# Side-chain replacements in a nanobody designed against FlgN

The target is the bacterial protein FlgN.

Target sequence: MEASTLLDAHVQAKRIYNLLNEVMDVSRQMAEAMDRNDQVAIQMLVSMREEPIHKLRQARRVLKEQREALEPETARRLTQLLNGEEAETEAEAPLAAQVGANRRLLAQILELDQVLNRKMTREKSVYK

Starting nanobody, numbered sequentially rather than by an antibody scheme: QVQLVETGGGSVQAGDSLTLSCAASERTIFLHSYGWYRQVPGKEREPVAALIIFDPDENYADSVEGRFTISRDNAKNTMYLRMSSLKPEDTAVYYCAAGRDYSSGAPYDYWGQGTQVTVSS

The predicted pose of the binder on its target:
């Protein structure tokens, strides 16, 4: 795979990582606001979270378009790396590492969202 | 409990457009997957469109692709189904659905009560 192809994908993967950190930061602030029952802060933070999510969708679309412009075999390998498969060469290692970090951070965000959702549901019911 | 409320249904002529809206009763709950379904009396409920908030692409049933568009308003926690070039065979009760799980085609946690769309020839 050409070095420029790996570099272009890595730029987007790093952008996605930074945006995932923005989502996580807002989500942590929501947890703190919930702990102090600050409904105004919660509503503001819910709205603030939407912008980095929108940008995440855009960055993922750029990666999809990159793959669609590649030869089929190259596109298939890049897709494997973006899905979290291990690097097979030293040139692939930086991208594979960044994708691994992104996938772990997304999982943490989804896990925190489930915790926050349960806190909201529990406040309205006796037990779950 | 979270409830989904559909609006925008009605009676129209073939070739017309309609936009359905689906709003969650709890603005602060985080929903990761969204879907529209439809049901003709005597038939099983069928999928129409689906969206996952971190996924760049939407999915459509073959019968509606190119005519219908699912979207989400990030600020209002509201999902839409914009229907254009409507045909009599699009006549059905339309249901919105949403889920907290992040996966394509995941079981949905919440369903709306449905809104009738009737398309006359």
């Amino acid at each position: 795979m050409e070095a420029s192809t790996l570099l272009d994908a890595h730029v987007q993967a790093k952008r996605i990582y930074n945006l995932l950190n923005e989502v996580m930061d807002v989500s942590r602030q929501m947890a703190e606001a919930m702990d102090r029952n600050d409904q105004v802060a919660i509503q503001m933070l819910v709205s603030m979270r939407e912008e980095p999510i929108h940008k995440l969708r855009q960055a993922r679309r750029v990666l999809k378009e990159q793959r669609e412009a590649l030869e089929p075999e190259t596109a298939r390998r890049l897709t494997q790396l973006l899905n979290g498969e291990e690097a097979e060469t030293e040139a692939e290692a930086p991208l594979a590492a960044q994708v691994g970090a992104n996938r772990r951070l997304l999982a943490q965000i989804l896990e925190l969202d489930q915790v926050l959702n349960r806190k909201m549901t529990r406040e309205k019911s006796v037990y779950k | 409990q979270v409830q989904l409320v559909e609006t925008g249904g009605g009676s129209v002529q073939a070739g017309d457009s309609l936009t359905l809206s689906c709003a969650a009763s709890e603005r602060t709950i985080f929903l990761h997957s969204y879907g529209w379904y439809r049901q003709v009396p005597g038939k099983e409920r069928e999928p129409v469109a689906a969206l996952i908030i971190f996924d760049p692409d939407e999915n459509y049933a073959d019968s509606v692709e190119g005519r219908f568009t699912i979207s989400r308003d990030n600020a209002k926690n509201t999902m839409y189904l914009r229907m254009s070039s409507l045909k009599p065979e699009d006549t059905a009760v339309y249901y919105c659905a949403a889920g907290r799980d992040y996966s394509s085609g995941a079981p949905y946690d919440y369903w709306g009560q449905g809104t009738q769309v009737t398309v006359s020839s």

All structures and binding outcomes described here are computed predictions, not measurements.

## 1. Asp55Ser

With Asp55Ser in the binder's CDR2, predicted binding holds steady. Both residues hydrogen-bond to target Arg57 through the backbone, which probably explains why the negative charge is dispensable. Binder Asp57 loses its packing against target Lys64. The starting design remains the parent sequence.

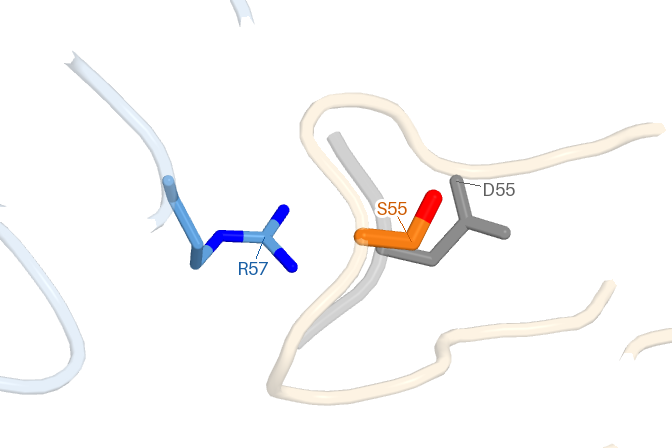
Asp55Ser beside target Arg57, with the old side chain in gray, the new one in orange and the target in blue. In every panel, a dashed line is a polar contact in that particular model; some don't hold up in repeat predictions, and the text doesn't count them.

## 2. Pro56Leu

There is reason to expect that Pro56Leu in CDR2 weakens binding. The proline packs against target Arg60 and Arg61 and makes a backbone hydrogen bond to Arg61. The leucine variant cannot be placed reliably, so its contacts are unknown, but the loop may depend on proline's rigid ring. The parent sequence is retained.

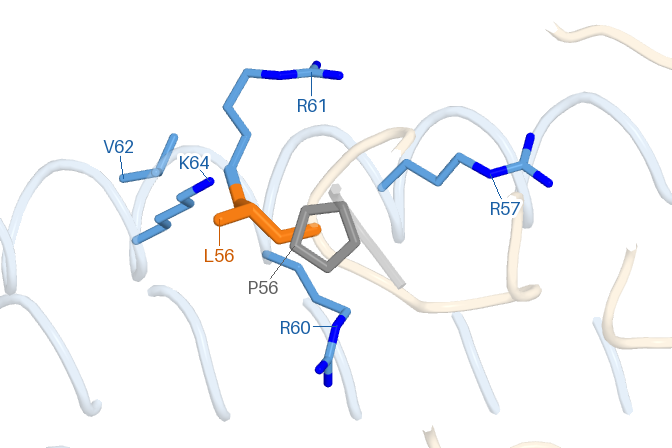
Pro56Leu with target Arg57, Arg60, Arg61 and Lys64.

## 3. Asp55Ala/Tyr102His

The Asp55Ala/Tyr102His variant is predicted to bind better. Ala55 preserves the backbone bond to target Arg57, and His102 in CDR3 rests on target Leu110 as the tyrosine did. Binder Phe54 now also reaches that leucine, while binder Pro56 stops packing against target Arg61. These small changes do not single out either replacement, and both enter the parent sequence.

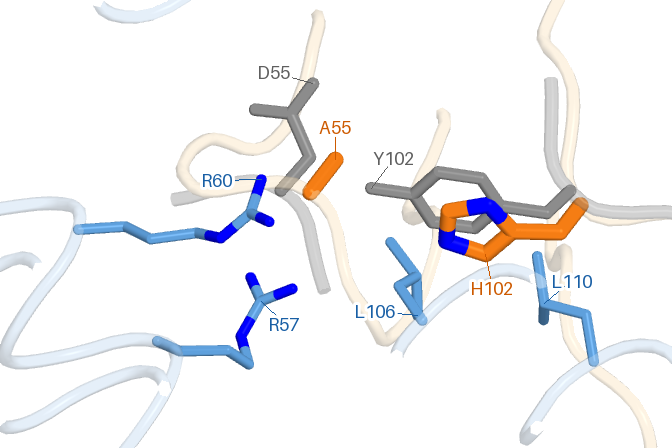
Asp55Ala/Tyr102His with target Arg57, Arg60, Leu106 and Leu110.

## 4. Phe30Tyr/His32Phe

With Phe30Tyr/His32Phe in CDR1, modelled binding weakens. Phe30 lies against target Met30, Val46, Arg49, Asp113, Leu116, Asn117 and Met120, whereas Tyr30 retains only the last two and loses the backbone bond to Asn117. The added hydroxyl may suit this partly hydrophobic site poorly. Phe32 touches target Asp113 and Asn117 but cannot reproduce histidine's hydrogen bond to Asp113. Either replacement could be responsible, and neither is kept.

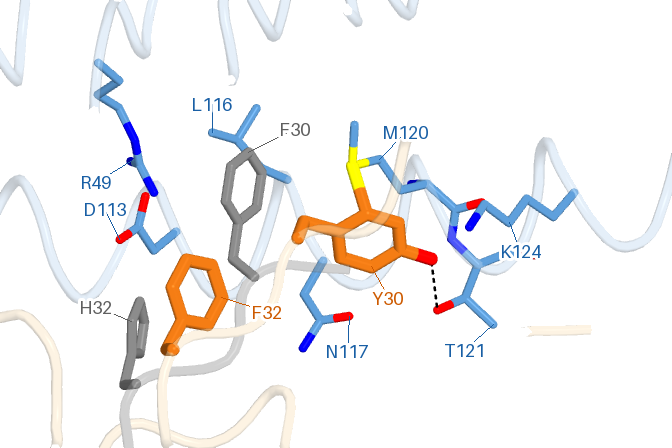
Phe30Tyr/His32Phe with target Arg49, Asp113, Leu116, Asn117 and Met120.

## 5. Ile53Gln/Arg100Thr

Ile53Gln/Arg100Thr is expected to make binding much weaker. In the parent sequence, binder Ile53 in CDR2 makes a backbone bond to target Arg57, and Arg100 in CDR3 packs against target Asn117. One hydrophobic side chain becomes polar and one long, charged side chain becomes short and neutral. No dependable binding position emerges to distinguish their effects, and the pair is discarded.

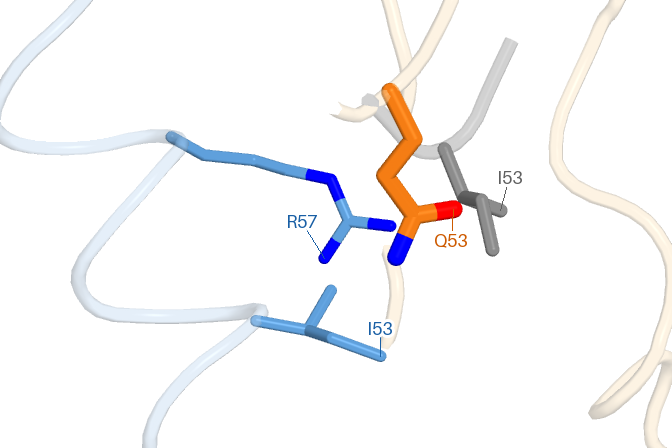
The Ile53Gln replacement with target Ile53 and Arg57.

## 6. Ile52Arg

For the Ile52Arg variant, the prediction is better binding. This CDR2 position makes the same backbone hydrogen bond to target Arg57 before and after, so the contacts do not explain the gain. An indirect effect on the loop is possible. Arg52 is carried forward.

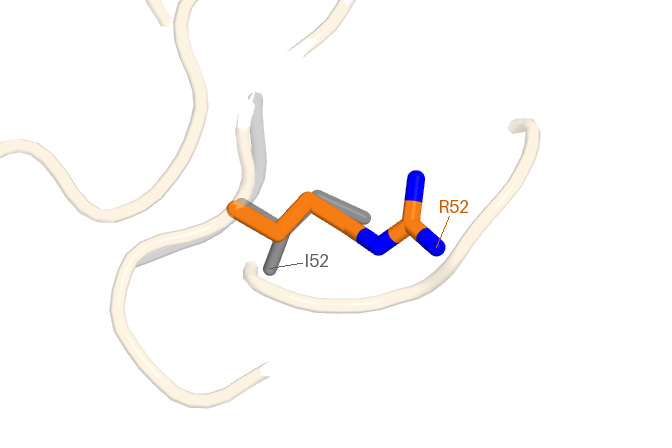
Ile52Arg, with no target residue close enough to be drawn.

## 7. Leu51Trp/Phe54Tyr

With Leu51Trp/Phe54Tyr in CDR2, predicted binding improves. Trp51 packs against target Arg57, as the leucine did. Tyr54 keeps the ring contacts with target Ile53, Leu106 and Leu110, adds Ile109, and hydrogen-bonds to target Arg49 and Asp113, while the backbone bond to Arg60 is lost. Tyrosine plausibly suits a hydrophobic patch with charged residues at its edge.

CDR1 also adjusts: binder Phe30 moves its backbone bond from target Asn117 to Arg49, and binder Leu31 gains contact with target Asp113 and Leu116. Both replacements join the parent sequence, although this design does not separate their contributions.

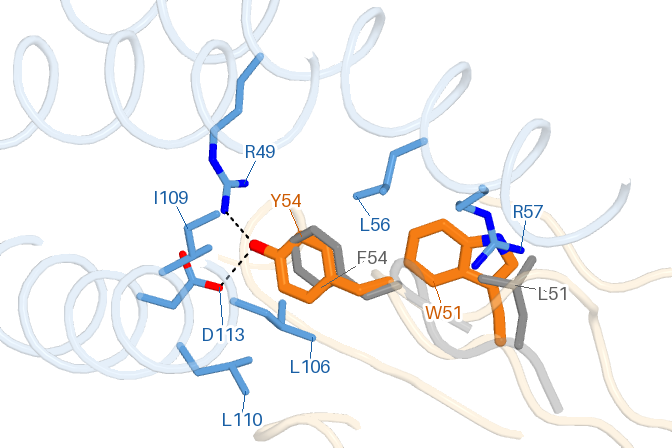
Leu51Trp/Phe54Tyr with target Arg49, Arg57, Leu106, Ile109, Leu110 and Asp113.

## 8. Tyr34Leu

There is reason to expect that Tyr34Leu in CDR1 strengthens binding. Neither residue makes a persistent contact with the target, so the interface offers no direct explanation. The smaller side chain may alter packing within the nanobody. Leu34 is carried forward.

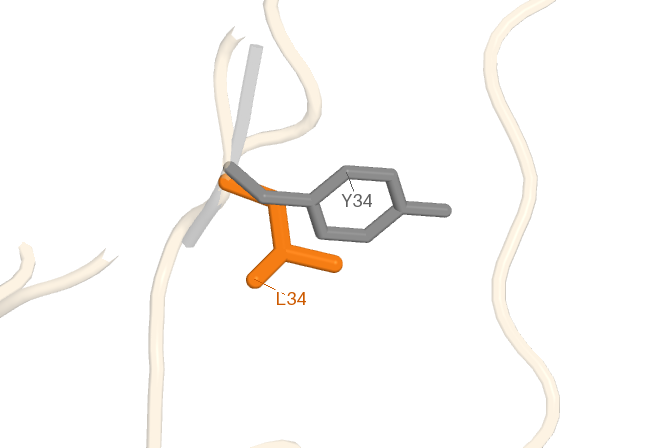
Tyr34Leu, with no target residue near enough to be shown.

## 9. Arg27His/Leu31Phe

The Arg27His/Leu31Phe variant of CDR1 binds worse in the prediction. Arg27 only grazes target Gln43 and Met120, and His27 settles against Met120. Leu31 packs against target Asp113, Leu116 and Asn117, but Phe31 holds no lasting contact, perhaps because its ring fits poorly. Binder Phe30 also shifts from target Val46 and Arg49 toward Leu116 and Asn117. The loss cannot be assigned to one replacement, and the parent sequence stands.

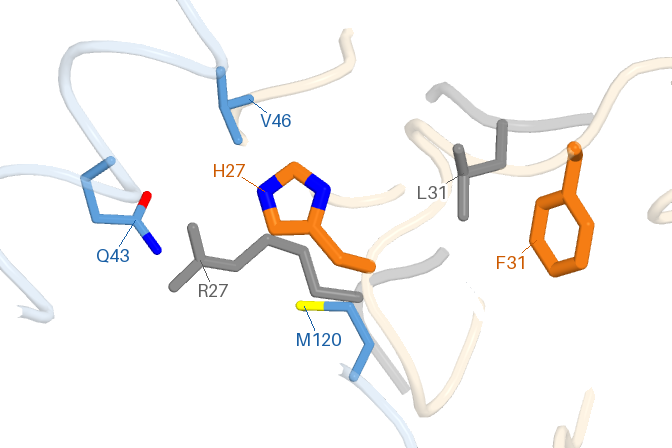
Arg27His/Leu31Phe with target Gln43, Val46 and Met120, the old binder being superimposed on the new pose.

## 10. Glu58Trp

With Glu58Trp in CDR2, computed binding weakens. The glutamate forms a salt bridge with target Arg57, which the neutral tryptophan hardly reaches. Binder Pro56 also loses its contacts with target Arg61, and binder Asp57 its salt bridge with target Lys64. The acidic side chain thus appears to help hold the loop against this basic surface. Glu58 is retained.

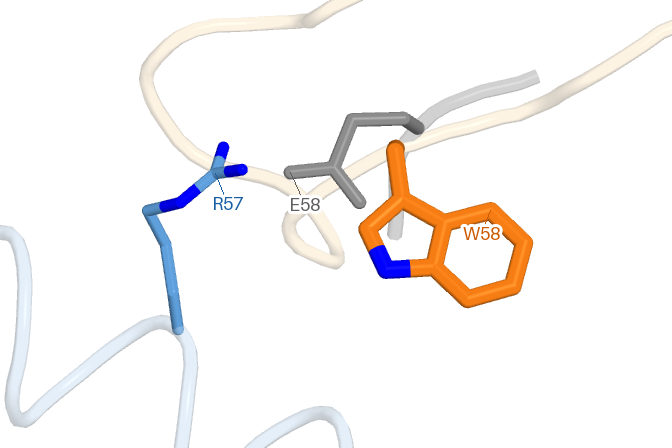
Glu58Trp beside target Arg57.

## 11. Tyr54Trp/Pro56Gln

Tyr54Trp/Pro56Gln is expected to weaken binding greatly. Trp54 still covers most of the hydrophobic patch, reaches target Val23 and hydrogen-bonds to target Asp113, but lacks tyrosine's bond to Arg49. Gln56 only brushes target Arg60 and Arg67, giving up proline's hold on Arg61. The nanobody shifts on the target, and binder Glu26 and Thr28 lose contact with target Thr121 and Met120, respectively. The larger ring, the more flexible loop or both may be responsible. Neither replacement is kept.

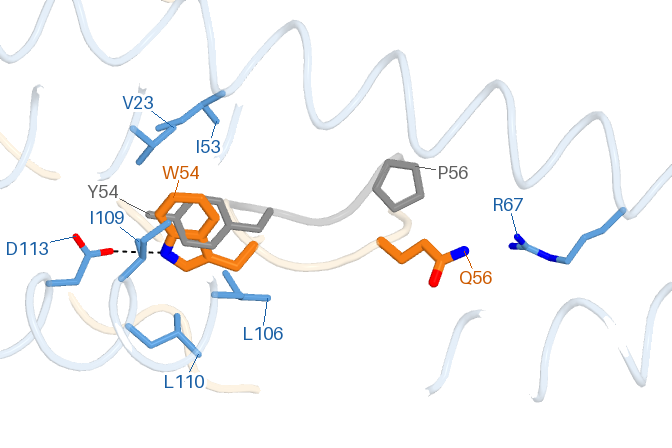
Tyr54Trp/Pro56Gln with target Val23, Ile53, Arg67, Leu106, Leu110 and Asp113.

## 12. Tyr54Phe/Pro56Gly

For the Tyr54Phe/Pro56Gly variant, the prediction is much weaker binding. Phe54 packs against target Ile53, Leu106 and Leu110 and makes a backbone bond to Arg60, but has no hydroxyl for Arg49 and Asp113. Gly56, lacking proline's ring and rigidity, scarcely touches target Arg60 and loses Arg61. Hydrogen bonds from binder Phe30 to target Arg49 and from binder His32 to target Asn117 also disappear. The parent sequence is unchanged.

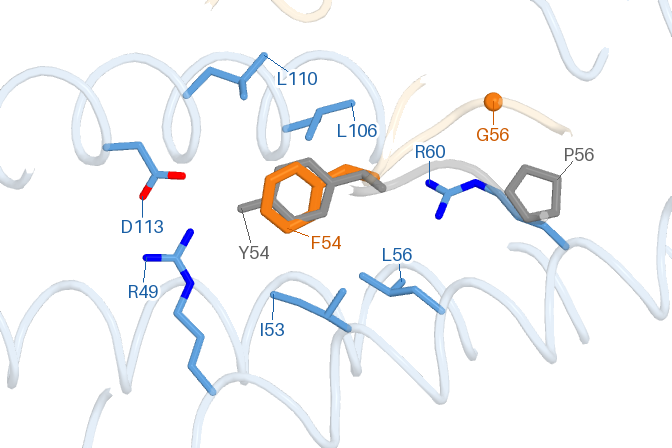
Tyr54Phe/Pro56Gly with target Arg49, Ile53, Arg60, Leu106, Leu110 and Asp113.

## 13. Tyr54Phe

With Tyr54Phe alone, predicted binding weakens. Removing the hydroxyl eliminates the bonds to target Arg49 and Asp113, and the ring keeps only target Leu56 and Leu106 among its packing partners. The same two CDR1 hydrogen bonds are lost as in design 12. The hydroxyl therefore seems to seat the ring and support the neighboring loop, and Tyr54 is retained. The larger loss in design 12 suggests that Pro56Gly carries a cost of its own.

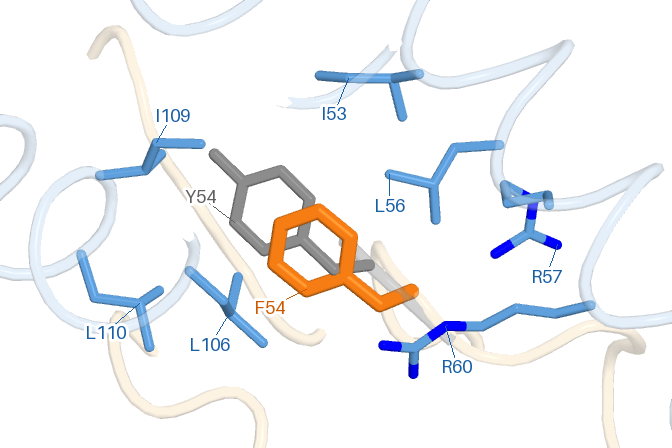
Tyr54Phe with target Ile53, Leu56, Leu106, Ile109 and Leu110.

## 14. Ser33Pro/Ala55Asp

There is reason to expect that Ser33Pro/Ala55Asp makes binding weaker. Position 33 in CDR1 has no stable target contact as either residue. Asp55 keeps the backbone bond to target Arg57, and binder Pro56 gains packing against that arginine, so the contacts do not account for the loss. Proline may strain CDR1, or restoring aspartate may undo part of the gain in design 3. Both replacements are dropped.

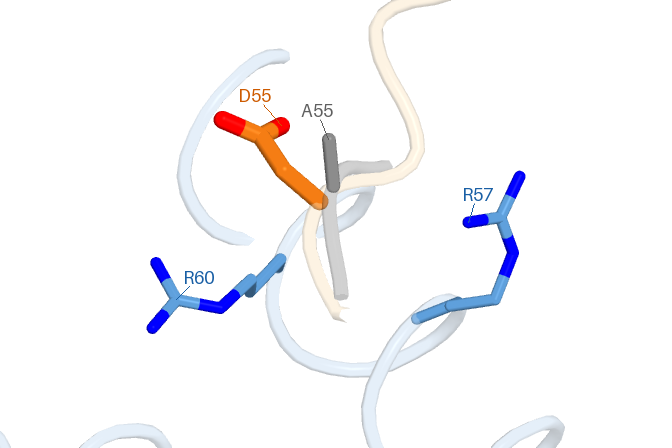
The Ala55Asp replacement with target Arg57 and Arg60.

## 15. Arg27Ser

The Arg27Ser variant is predicted to bind far worse. Although Arg27 has only marginal contact with target Gln43 and Met120, and Ser27 packs against Met120, the nanobody changes position. Binder Glu26, Thr28 and Phe30 lose their packing against target Thr121, Met120 and Met30, respectively, while Phe30 gains Asn117. Arginine may therefore support the shape of CDR1, and it stays in the parent sequence.

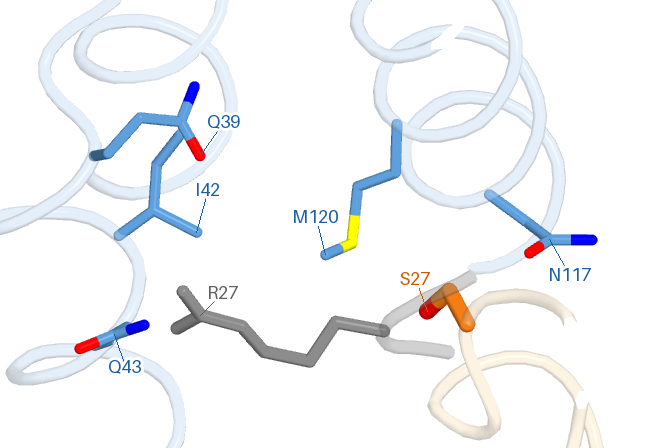
Arg27Ser with target Gln39, Ile42, Gln43, Asn117 and Met120.

## 16. Arg27Tyr

With Arg27Tyr, modelled binding holds steady. The tyrosine packs against target Ile42, Gln43, Val46 and Met120, much more extensively than arginine, yet brings no clear benefit. Together with the serine result, this suggests that size matters more than charge at this position. The parent sequence keeps Arg27.

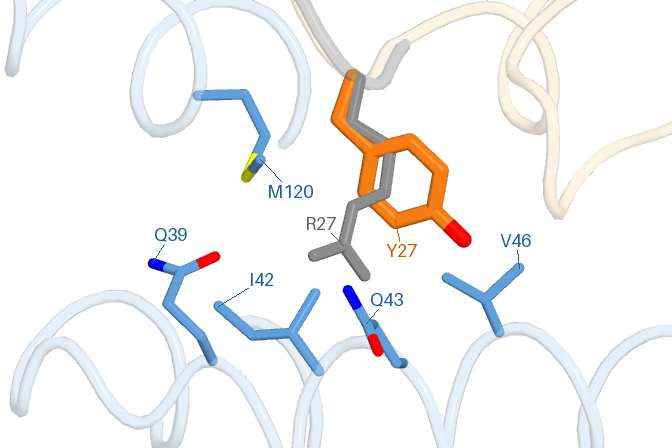
Arg27Tyr with target Ile42, Gln43, Val46 and Met120.

## 17. Leu31Ile/His32Tyr

Leu31Ile/His32Tyr is expected to make binding neither stronger nor weaker. Ile31 retains leucine's contacts with target Leu116 and Asn117 but loses Asp113. Tyr32 preserves histidine's hydrogen bond to target Asn117 and also packs against it. Each replacement conserves much of the original chemistry, which may explain why the pair is tolerated. Neither is carried forward.

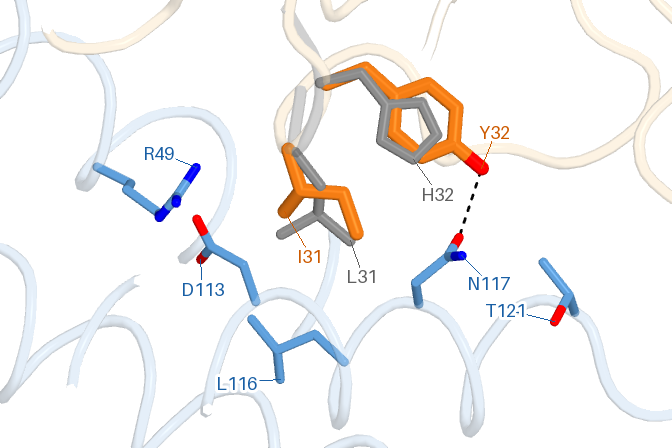
Leu31Ile/His32Tyr with target Asp113, Leu116 and Asn117.

## Best design and requirements of the target

Design 8 is the best overall, carrying Tyr34Leu/Leu51Trp/Ile52Arg/Phe54Tyr/Asp55Ala/Tyr102His. It is predicted to bind far better than the starting nanobody, with a confidently modelled interface.

Final sequence: QVQLVETGGGSVQAGDSLTLSCAASERTIFLHSLGWYRQVPGKEREPVAAWRIYAPDENYADSVEGRFTISRDNAKNTMYLRMSSLKPEDTAVYYCAAGRDHSSGAPYDYWGQGTQVTVSS

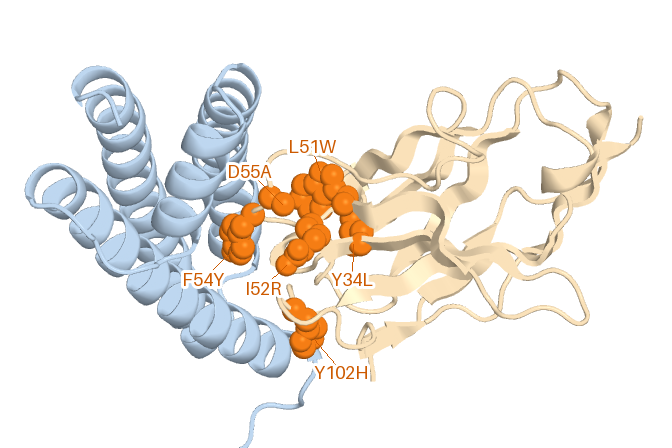
The whole final complex, with the target in pale blue, the binder in pale orange and side chains that differ from the start as orange spheres.

The predictions favor a binder that engages FlgN's helices mainly through CDR2 and CDR1. The clearest preference is tyrosine at binder position 54, whose ring covers target Ile53, Leu56, Leu106, Ile109 and Leu110 while its hydroxyl reaches Arg49 and Asp113. The target's basic stretch of Arg57, Arg60, Arg61 and Lys64 is matched by a rigid proline at binder position 56 and acidic residues at 57 and 58, although 57 itself is never varied. Binder Arg52 and Ala55 bond to this stretch through their backbones, and Trp51 packs against it.

In CDR1, the favored designs have phenylalanine at position 30 against target Met30 and Val46, an aliphatic residue at 31 against target Leu116, and a hydrogen-bonding ring at 32 for target Asn117. The evidence for these three comes from paired replacements. Position 27 appears to need a large side chain such as arginine or tyrosine.

The predictions argue against removing the Tyr54 hydroxyl, replacing Pro56, exchanging Glu58 for a bulky neutral residue or shrinking Arg27 to serine. They also favor Leu34 and Arg52, whose side chains make no steady target contact, so a position should not be judged by its contacts alone.